# Exploring a minibinder for a NIPSNAP protein

The target is a NIPSNAP protein from Actinomycetes, possibly a single domain of it. Its binding site combines helices, loops and exposed strands, with greasy patches among charged side chains.

Target sequence: MDIYELRTYTMASREDLDFYKDVIYPRHLTSFKEFDIHPHGFWTSPQDEEPRLYVLVSAPEGSDLAELGERYMNSPGFRSDVEGFDVSKIRRVDTLTLNPTASSPLQ

Starting binder, a helical chain of 65 residues: SYAEEWNRKVERFFELVEAFQAGDKGALEKIKAVYAELMEMDKTGPHRLMLRVYLYIIEEAEASQ

The predicted pose of the binder on its target:
Amino acid sequence: MDIYELRTYTMASREDLDFYKDVIYPRHLTSFKEFDIHPHGFWTSPQDEEPRLYVLVSAPEGSDLAELGERYMNSPGFRSDVEGFDVSKIRRVDTLTLNPTASSPLQ
Amino acid sequence: SYAEEWNRKVERFFELVEAFQAGDKGALEKIKAVYAELMEMDKTGPHRLMLRVYLYIIEEAEASQ
């Protein structure tokens, strides 16, 4: 079974969230393939008072998520993905590592 | 405790980030050192990606001098 990571990005403004979710994050769909990072969903919540993006990704069983993150963020793919975006507009990122349970549709 | 040590290092990381942003260029190498210690302690911690994002921001600011 794969290792999952729920990422919660808190953005500096609603406008920054919109740019990040609609322009920047879609670029990751191509670049993640090079690093065996599998996107499963990107969400916002109408209940949030702060501008947040929720992202679920996975990596193959036995992967080192920290090492993958380092390789990705040091890569030309990451630099290309964030072209035109001020990364300091990401005010906060929380992560939660998740293991699927036996009945989970995602394994 | 291990948790207290981890929390103290996270506090130090952000103190150094503030110092760098206030003009202390020597803080960059200290930021990198504290980041490496934190990743050695807990690669899957809840702040892992946030710490890496801030490291990227500081490295980009230094490179653009």

All structures and binding changes here are computed from predicted interfaces, not measured. Each design alters the template, meaning the best design so far, and is compared with it. Target residues are labelled as such, and all others belong to the binder.

## Design 1: E60K

What happens when the charge at position 60, in helix 3, is reversed?

Result: E60K is expected to be a weaker binder. E60 forms a salt bridge with target R79, whereas the lysine design has no reliably predicted placement. Repulsion between lysine and arginine is a plausible cause. The template stands.

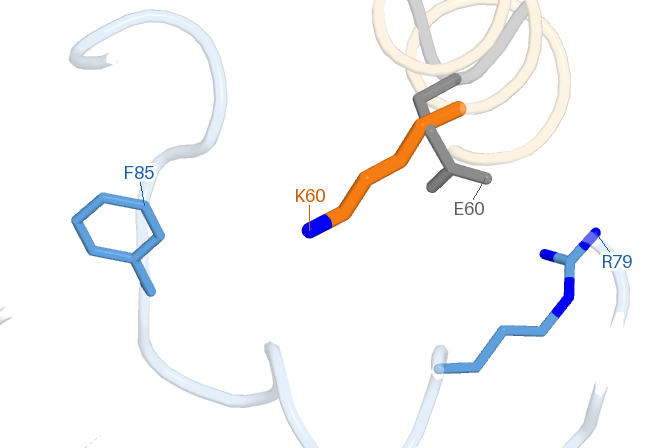
E60K near target R79 and F85, with the old side chain gray, the new one orange and target residues blue. The close-ups each come from a single predicted structure, whose polar contacts are dashed; some don't hold up in repeat predictions, and the text doesn't count them.

## Design 2: M50Q/E60Y

How does helix 3 fare with glutamine at 50 and tyrosine at 60?

Result: The pair is predicted to boost binding and becomes the template. M50 rests against target R92 and V93, while Q50 keeps only V93. Y60 makes no lasting contact, so the bridge to target R79 appears dispensable.

Elsewhere, F14 settles against target S88 and R91, and E18 pairs with that arginine. Y35 loses its hydrogen bond to target E70, and K43 leaves target D64 and A66. Neither substitution can be credited alone.

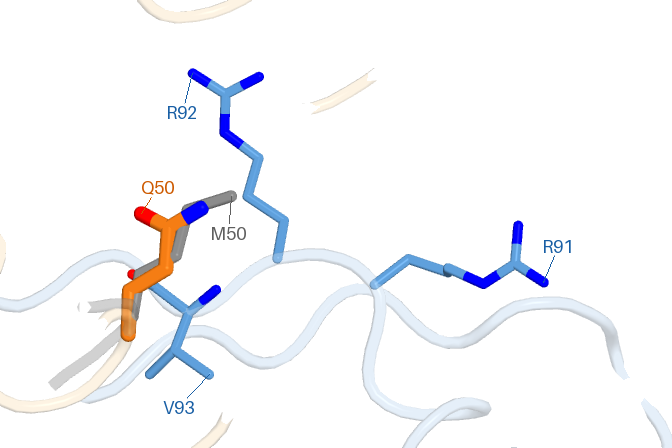
M50Q beside target R91, R92 and V93.

## Design 3: R48P

Can proline replace this helix 3 arginine?

Result: R48P is a far poorer predicted binder and is discarded. R48 bridges to target E5 and lies against target L65 and A66. With proline, the binding arrangement is uncertain, perhaps because the long, charged side chain is gone.

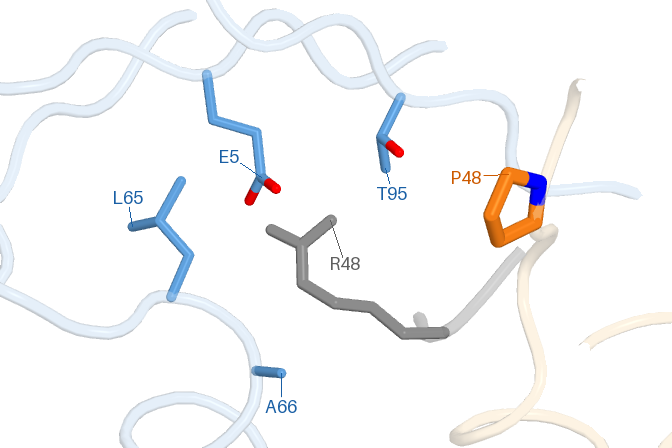
R48P overlaid on the template's pose, near target E5, L65 and A66.

## Design 4: V53L

What does a slightly larger hydrophobic residue do at 53, in helix 3?

Result: V53L is predicted to diminish binding sharply, so valine stays. V53 touches target I90, but the leucine design cannot be placed reliably. The contacts do not explain why such a conservative substitution matters.

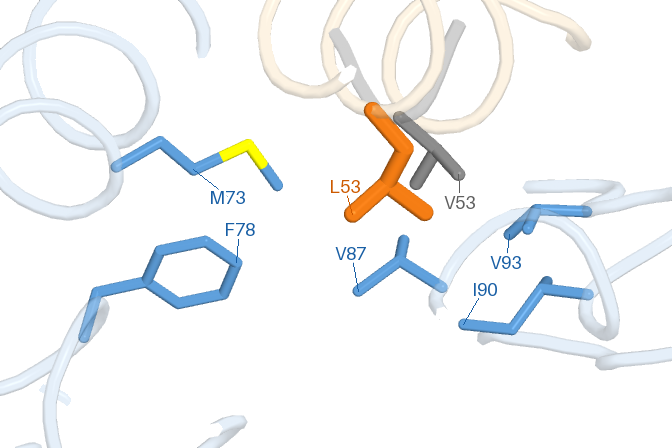
V53L among target M73, F78, V87, I90 and V93.

## Design 5: R48I

How about isoleucine at 48?

Result: Expect a much weaker binder, leaving the template unchanged. No dependable pose replaces arginine's contacts with target E5, L65 and A66. Together with proline, this suggests that the position needs reach and positive charge.

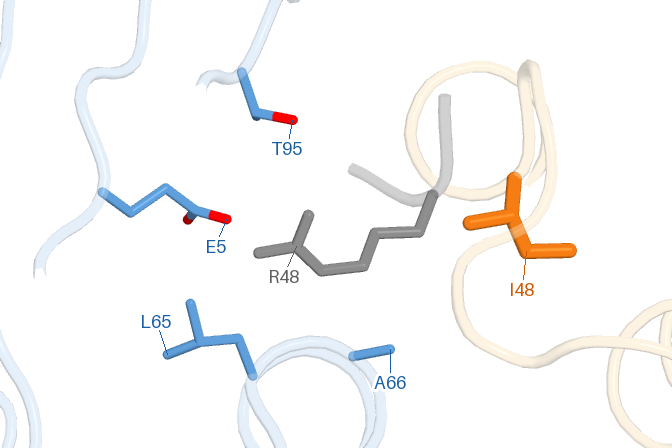
R48I near target E5, L65, A66 and T95.

## Design 6: Q21L

Does leucine suit position 21 in helix 1?

Result: Predicted binding diminishes greatly, and Q21 stays. Its amide hydrogen-bonds to target D86 and S88. Leucine's side chain cannot, which may explain why no clear pose emerges.

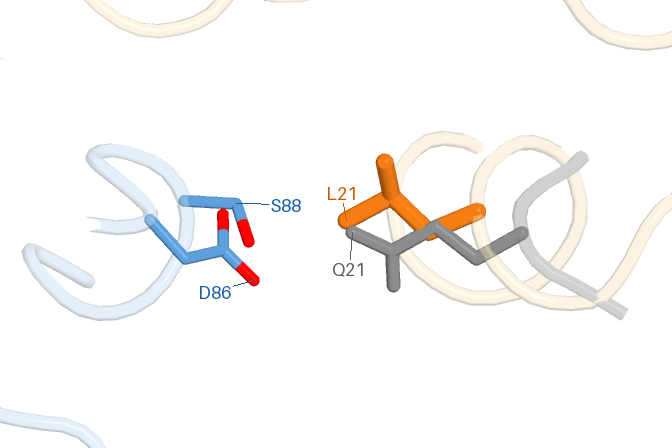
Q21L overlaid on the template's pose, beside target D86 and S88.

## Design 7: E18L

What about leucine one turn earlier?

Result: E18L is expected to be a much weaker binder and is dropped. E18 forms a salt bridge with target R91. Leucine offers no countercharge, a likely reason its design lacks a settled placement.

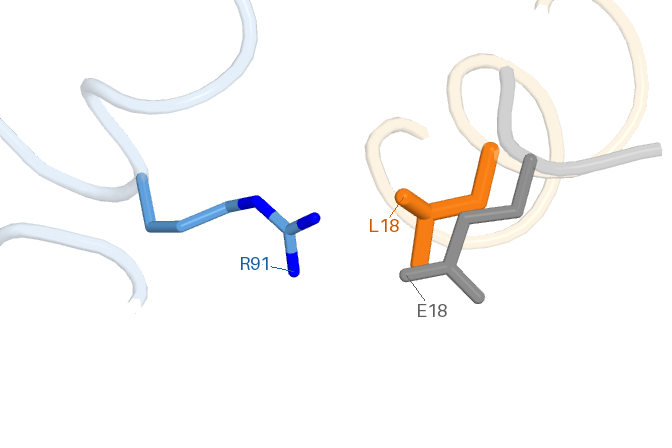
E18L overlaid on the template's pose, beside target R91.

## Design 8: Q50D/V53W

What follows from adding an acid and a large aromatic to helix 3?

Result: Predicted binding is about the same, so the template stands. D50 keeps Q50's contact with target V93, adding a backbone hydrogen bond there and a salt bridge to target R7. W53 extends beyond target I90 to M73, F78, V87 and V93, so bulk alone seems not to explain V53L.

The binder also shifts. R48 gains a backbone hydrogen bond to target T95, while L49 trades target R7, V93 and T95 for R92 and D94. These gains and losses may cancel.

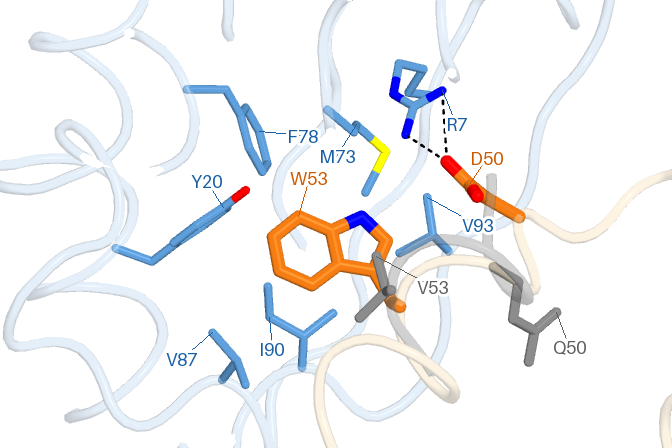
Q50D/V53W with target R7, M73, F78, V87, I90 and V93.

## Design 9: Q50F

How does an aromatic ring fare at 50?

Result: Q50F is a far poorer predicted binder and is set aside. Q50 lies against target V93, whereas the phenylalanine design has no trustworthy pose. Methionine, glutamine and aspartate are all accommodated, so the rigid ring may fit this strand badly.

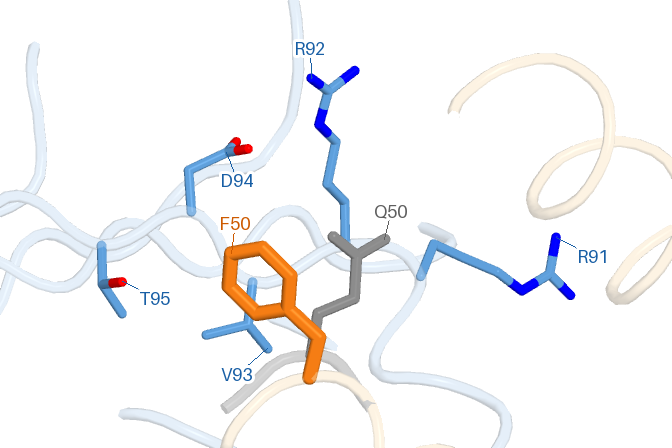
Q50F beside target residues R91 through T95.

## Design 10: F14E/V53I

What if helix 1 gains an acid while position 53 becomes isoleucine?

Result: The pair is predicted to diminish binding and is not kept. E14 loses F14's contact with target S88, but stays against target R91 and forms a salt bridge there. I53 adds target M73 and V87 to valine's I90 contact. However, the bridges from E18 to target R91 and R52 to target E70 disappear. E14 may compete with E18, though neither substitution is isolated.

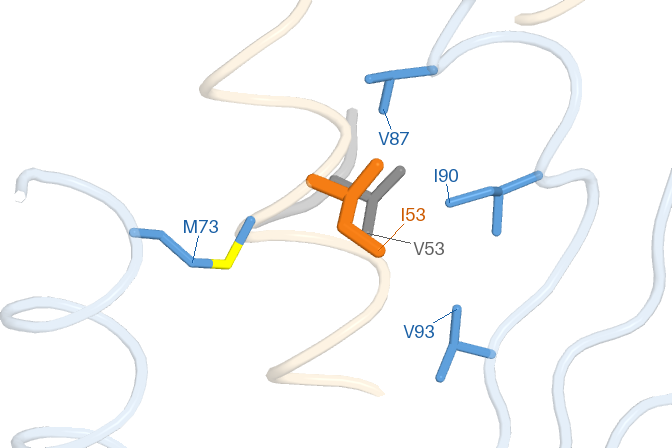
V53I among target M73, V87, I90 and V93.

## Design 11: N7L

Can leucine stand in for this helix 1 asparagine?

Result: A much weaker binder is expected, so N7 remains. Asparagine hydrogen-bonds to target R92. The leucine design has no reliable placement, plausibly because it removes that polar partner.

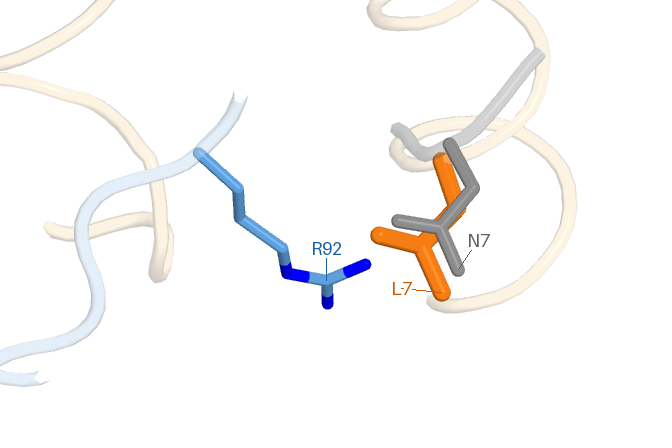
N7L overlaid on the template's pose, beside target R92.

## Design 12: R52Q

What does a neutral amide do at 52, in helix 3?

Result: R52Q is a poorer predicted binder, and the template holds. R52 bridges to target E70 and lies along target M73. Q52 instead touches target G69 and hydrogen-bonds to the backbone of target A66.

Y35 regains target E70 and K43 regains target D64, but F14 and E18 lose their contacts. Arginine may help hold the binder where helix 1 can engage.

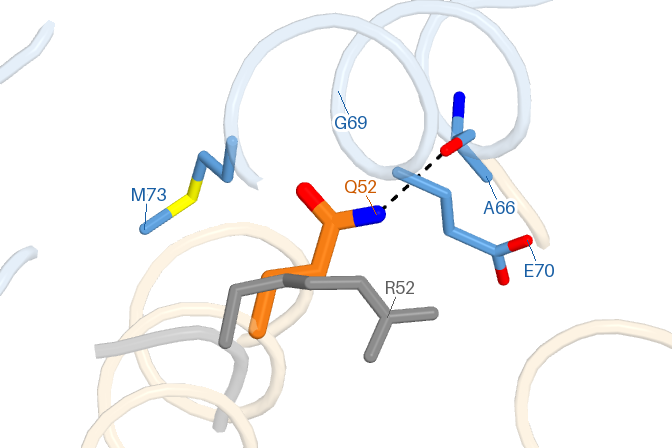
R52Q near target A66, G69, E70 and M73.

## Design 13: R52L/I57S

How does helix 3 respond to leucine at 52 and serine at 57?

Result: Predicted binding diminishes steeply, and neither substitution is kept. Leucine cannot reproduce R52's bridge to target E70, and serine offers less surface than I57, which covers target V87 and S88. The pose is uncertain, and either change could be responsible.

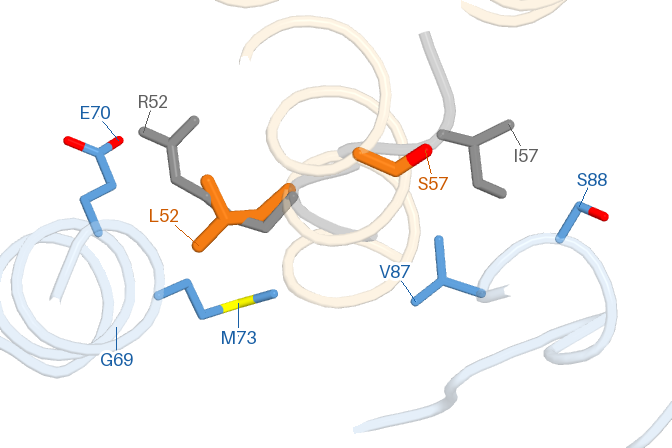
R52L/I57S with target G69, E70, M73, V87 and S88.

## Design 14: A33E

What does glutamate do at 33, in helix 2?

Result: A33E is expected to be a stronger binder and becomes the template. Neither alanine nor glutamate steadily touches the target, so the contacts leave the gain unexplained.

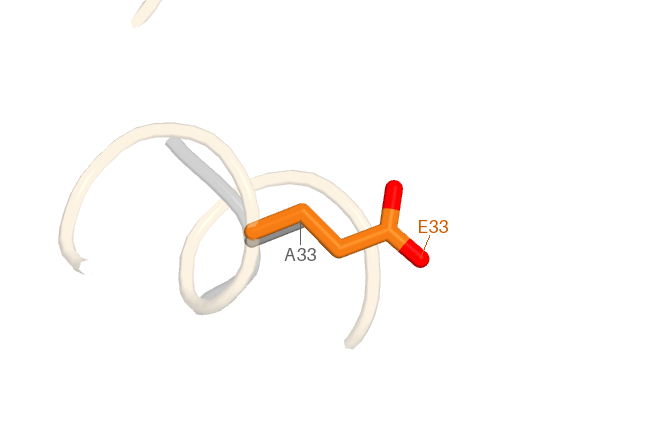
A33E, with no target residue close enough to draw.

## Design 15: Y56E

Can an acid replace this helix 3 tyrosine?

Result: Y56E is a far poorer predicted binder, so tyrosine stays. Y56 nestles against target R79, V82 and V87, while the glutamate design has no clear pose. The valines probably suit a ring better than a charge.

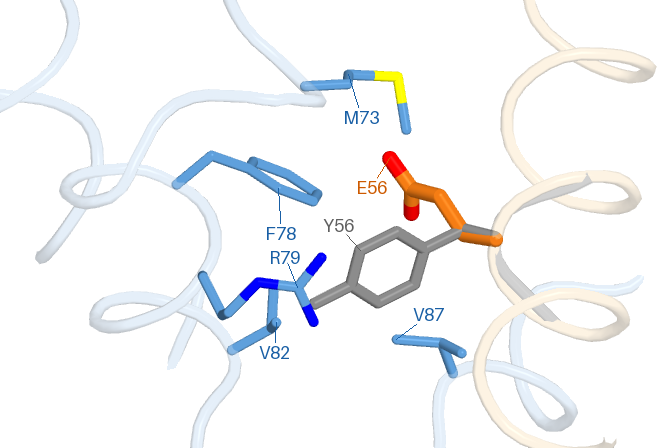
Y56E overlaid on the template's pose, near target F78, R79, V82 and V87.

## Design 16: P46E

What happens with glutamate in the loop before helix 3?

Result: P46E is predicted to boost binding greatly and becomes the template. Both residues only graze target T95. Elsewhere, hydrogen bonds reappear from N7 to target R92 and Q21 to target D86, and Q50 gains one to the backbone of target V93. R48 loses its bridge to target E5. Removing proline's constraint may let the binder settle differently.

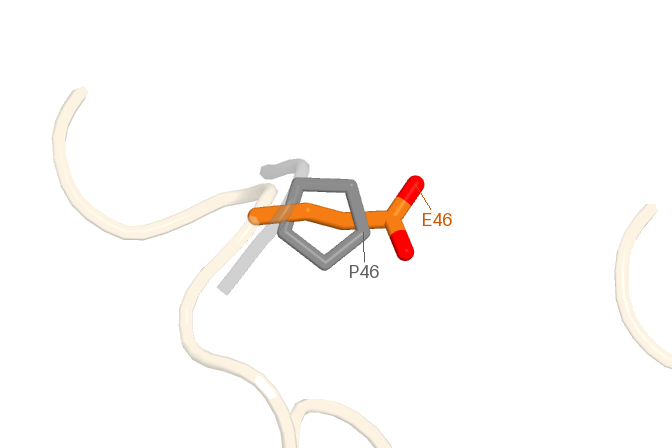
P46E, with no target residue close enough to draw.

## Design 17: L55K

How does lysine fare at 55, in helix 3?

Result: L55K is a better predicted binder and is kept. Neither side chain holds a steady target contact, but R52 gains a hydrogen bond to the backbone of target M73. The benefit is probably indirect.

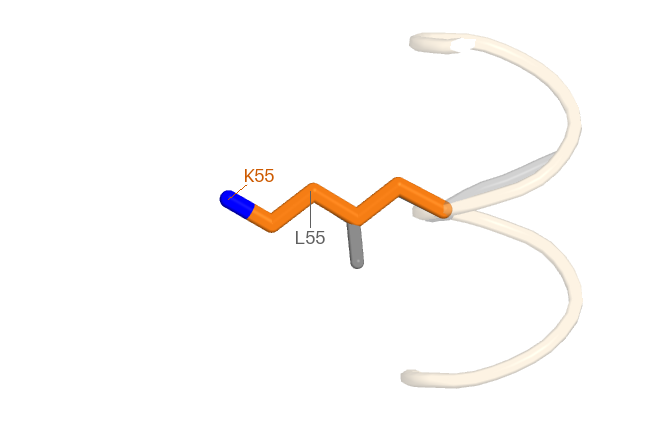
L55K, with no target residue close enough to draw.

## The resulting binder

The best design carries A33E/P46E/M50Q/L55K/E60Y. It has a confidently modelled interface and is expected to be a much stronger binder than the start.

Final sequence: SYAEEWNRKVERFFELVEAFQAGDKGALEKIKEVYAELMEMDKTGEHRLQLRVYKYIIEYAEASQ

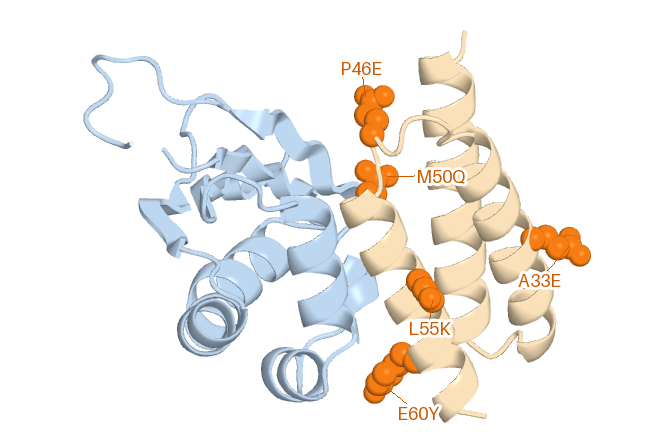
The final complex, with the target pale blue, the binder pale orange and substituted side chains as orange spheres.

## What the target wants

On helix 1, the predictions favor polar partners: N7 for target R92, E18 for target R91, and Q21 for target D86 and S88. F14 packs alongside them.

On helix 3, they favor arginines near the target's acids. R48 ends up bridging to target D64 and E70, while R52 lies along target E70 and M73 and hydrogen-bonds to target N74. Hydrophobic L49, V53, Y56 and I57 cover the surface around target M73, F78, V82, V87, I90 and V93. Q50 and Y54 hydrogen-bond to the strand backbone, and E59 pairs with target R79.

The predictions argue against leucine at 7, 18, 21 or 53, replacing R48 or R52, phenylalanine at 50, glutamate at 56 and lysine at 60. They also favor E33, E46 and K55, so positions with little or no target contact deserve attention too.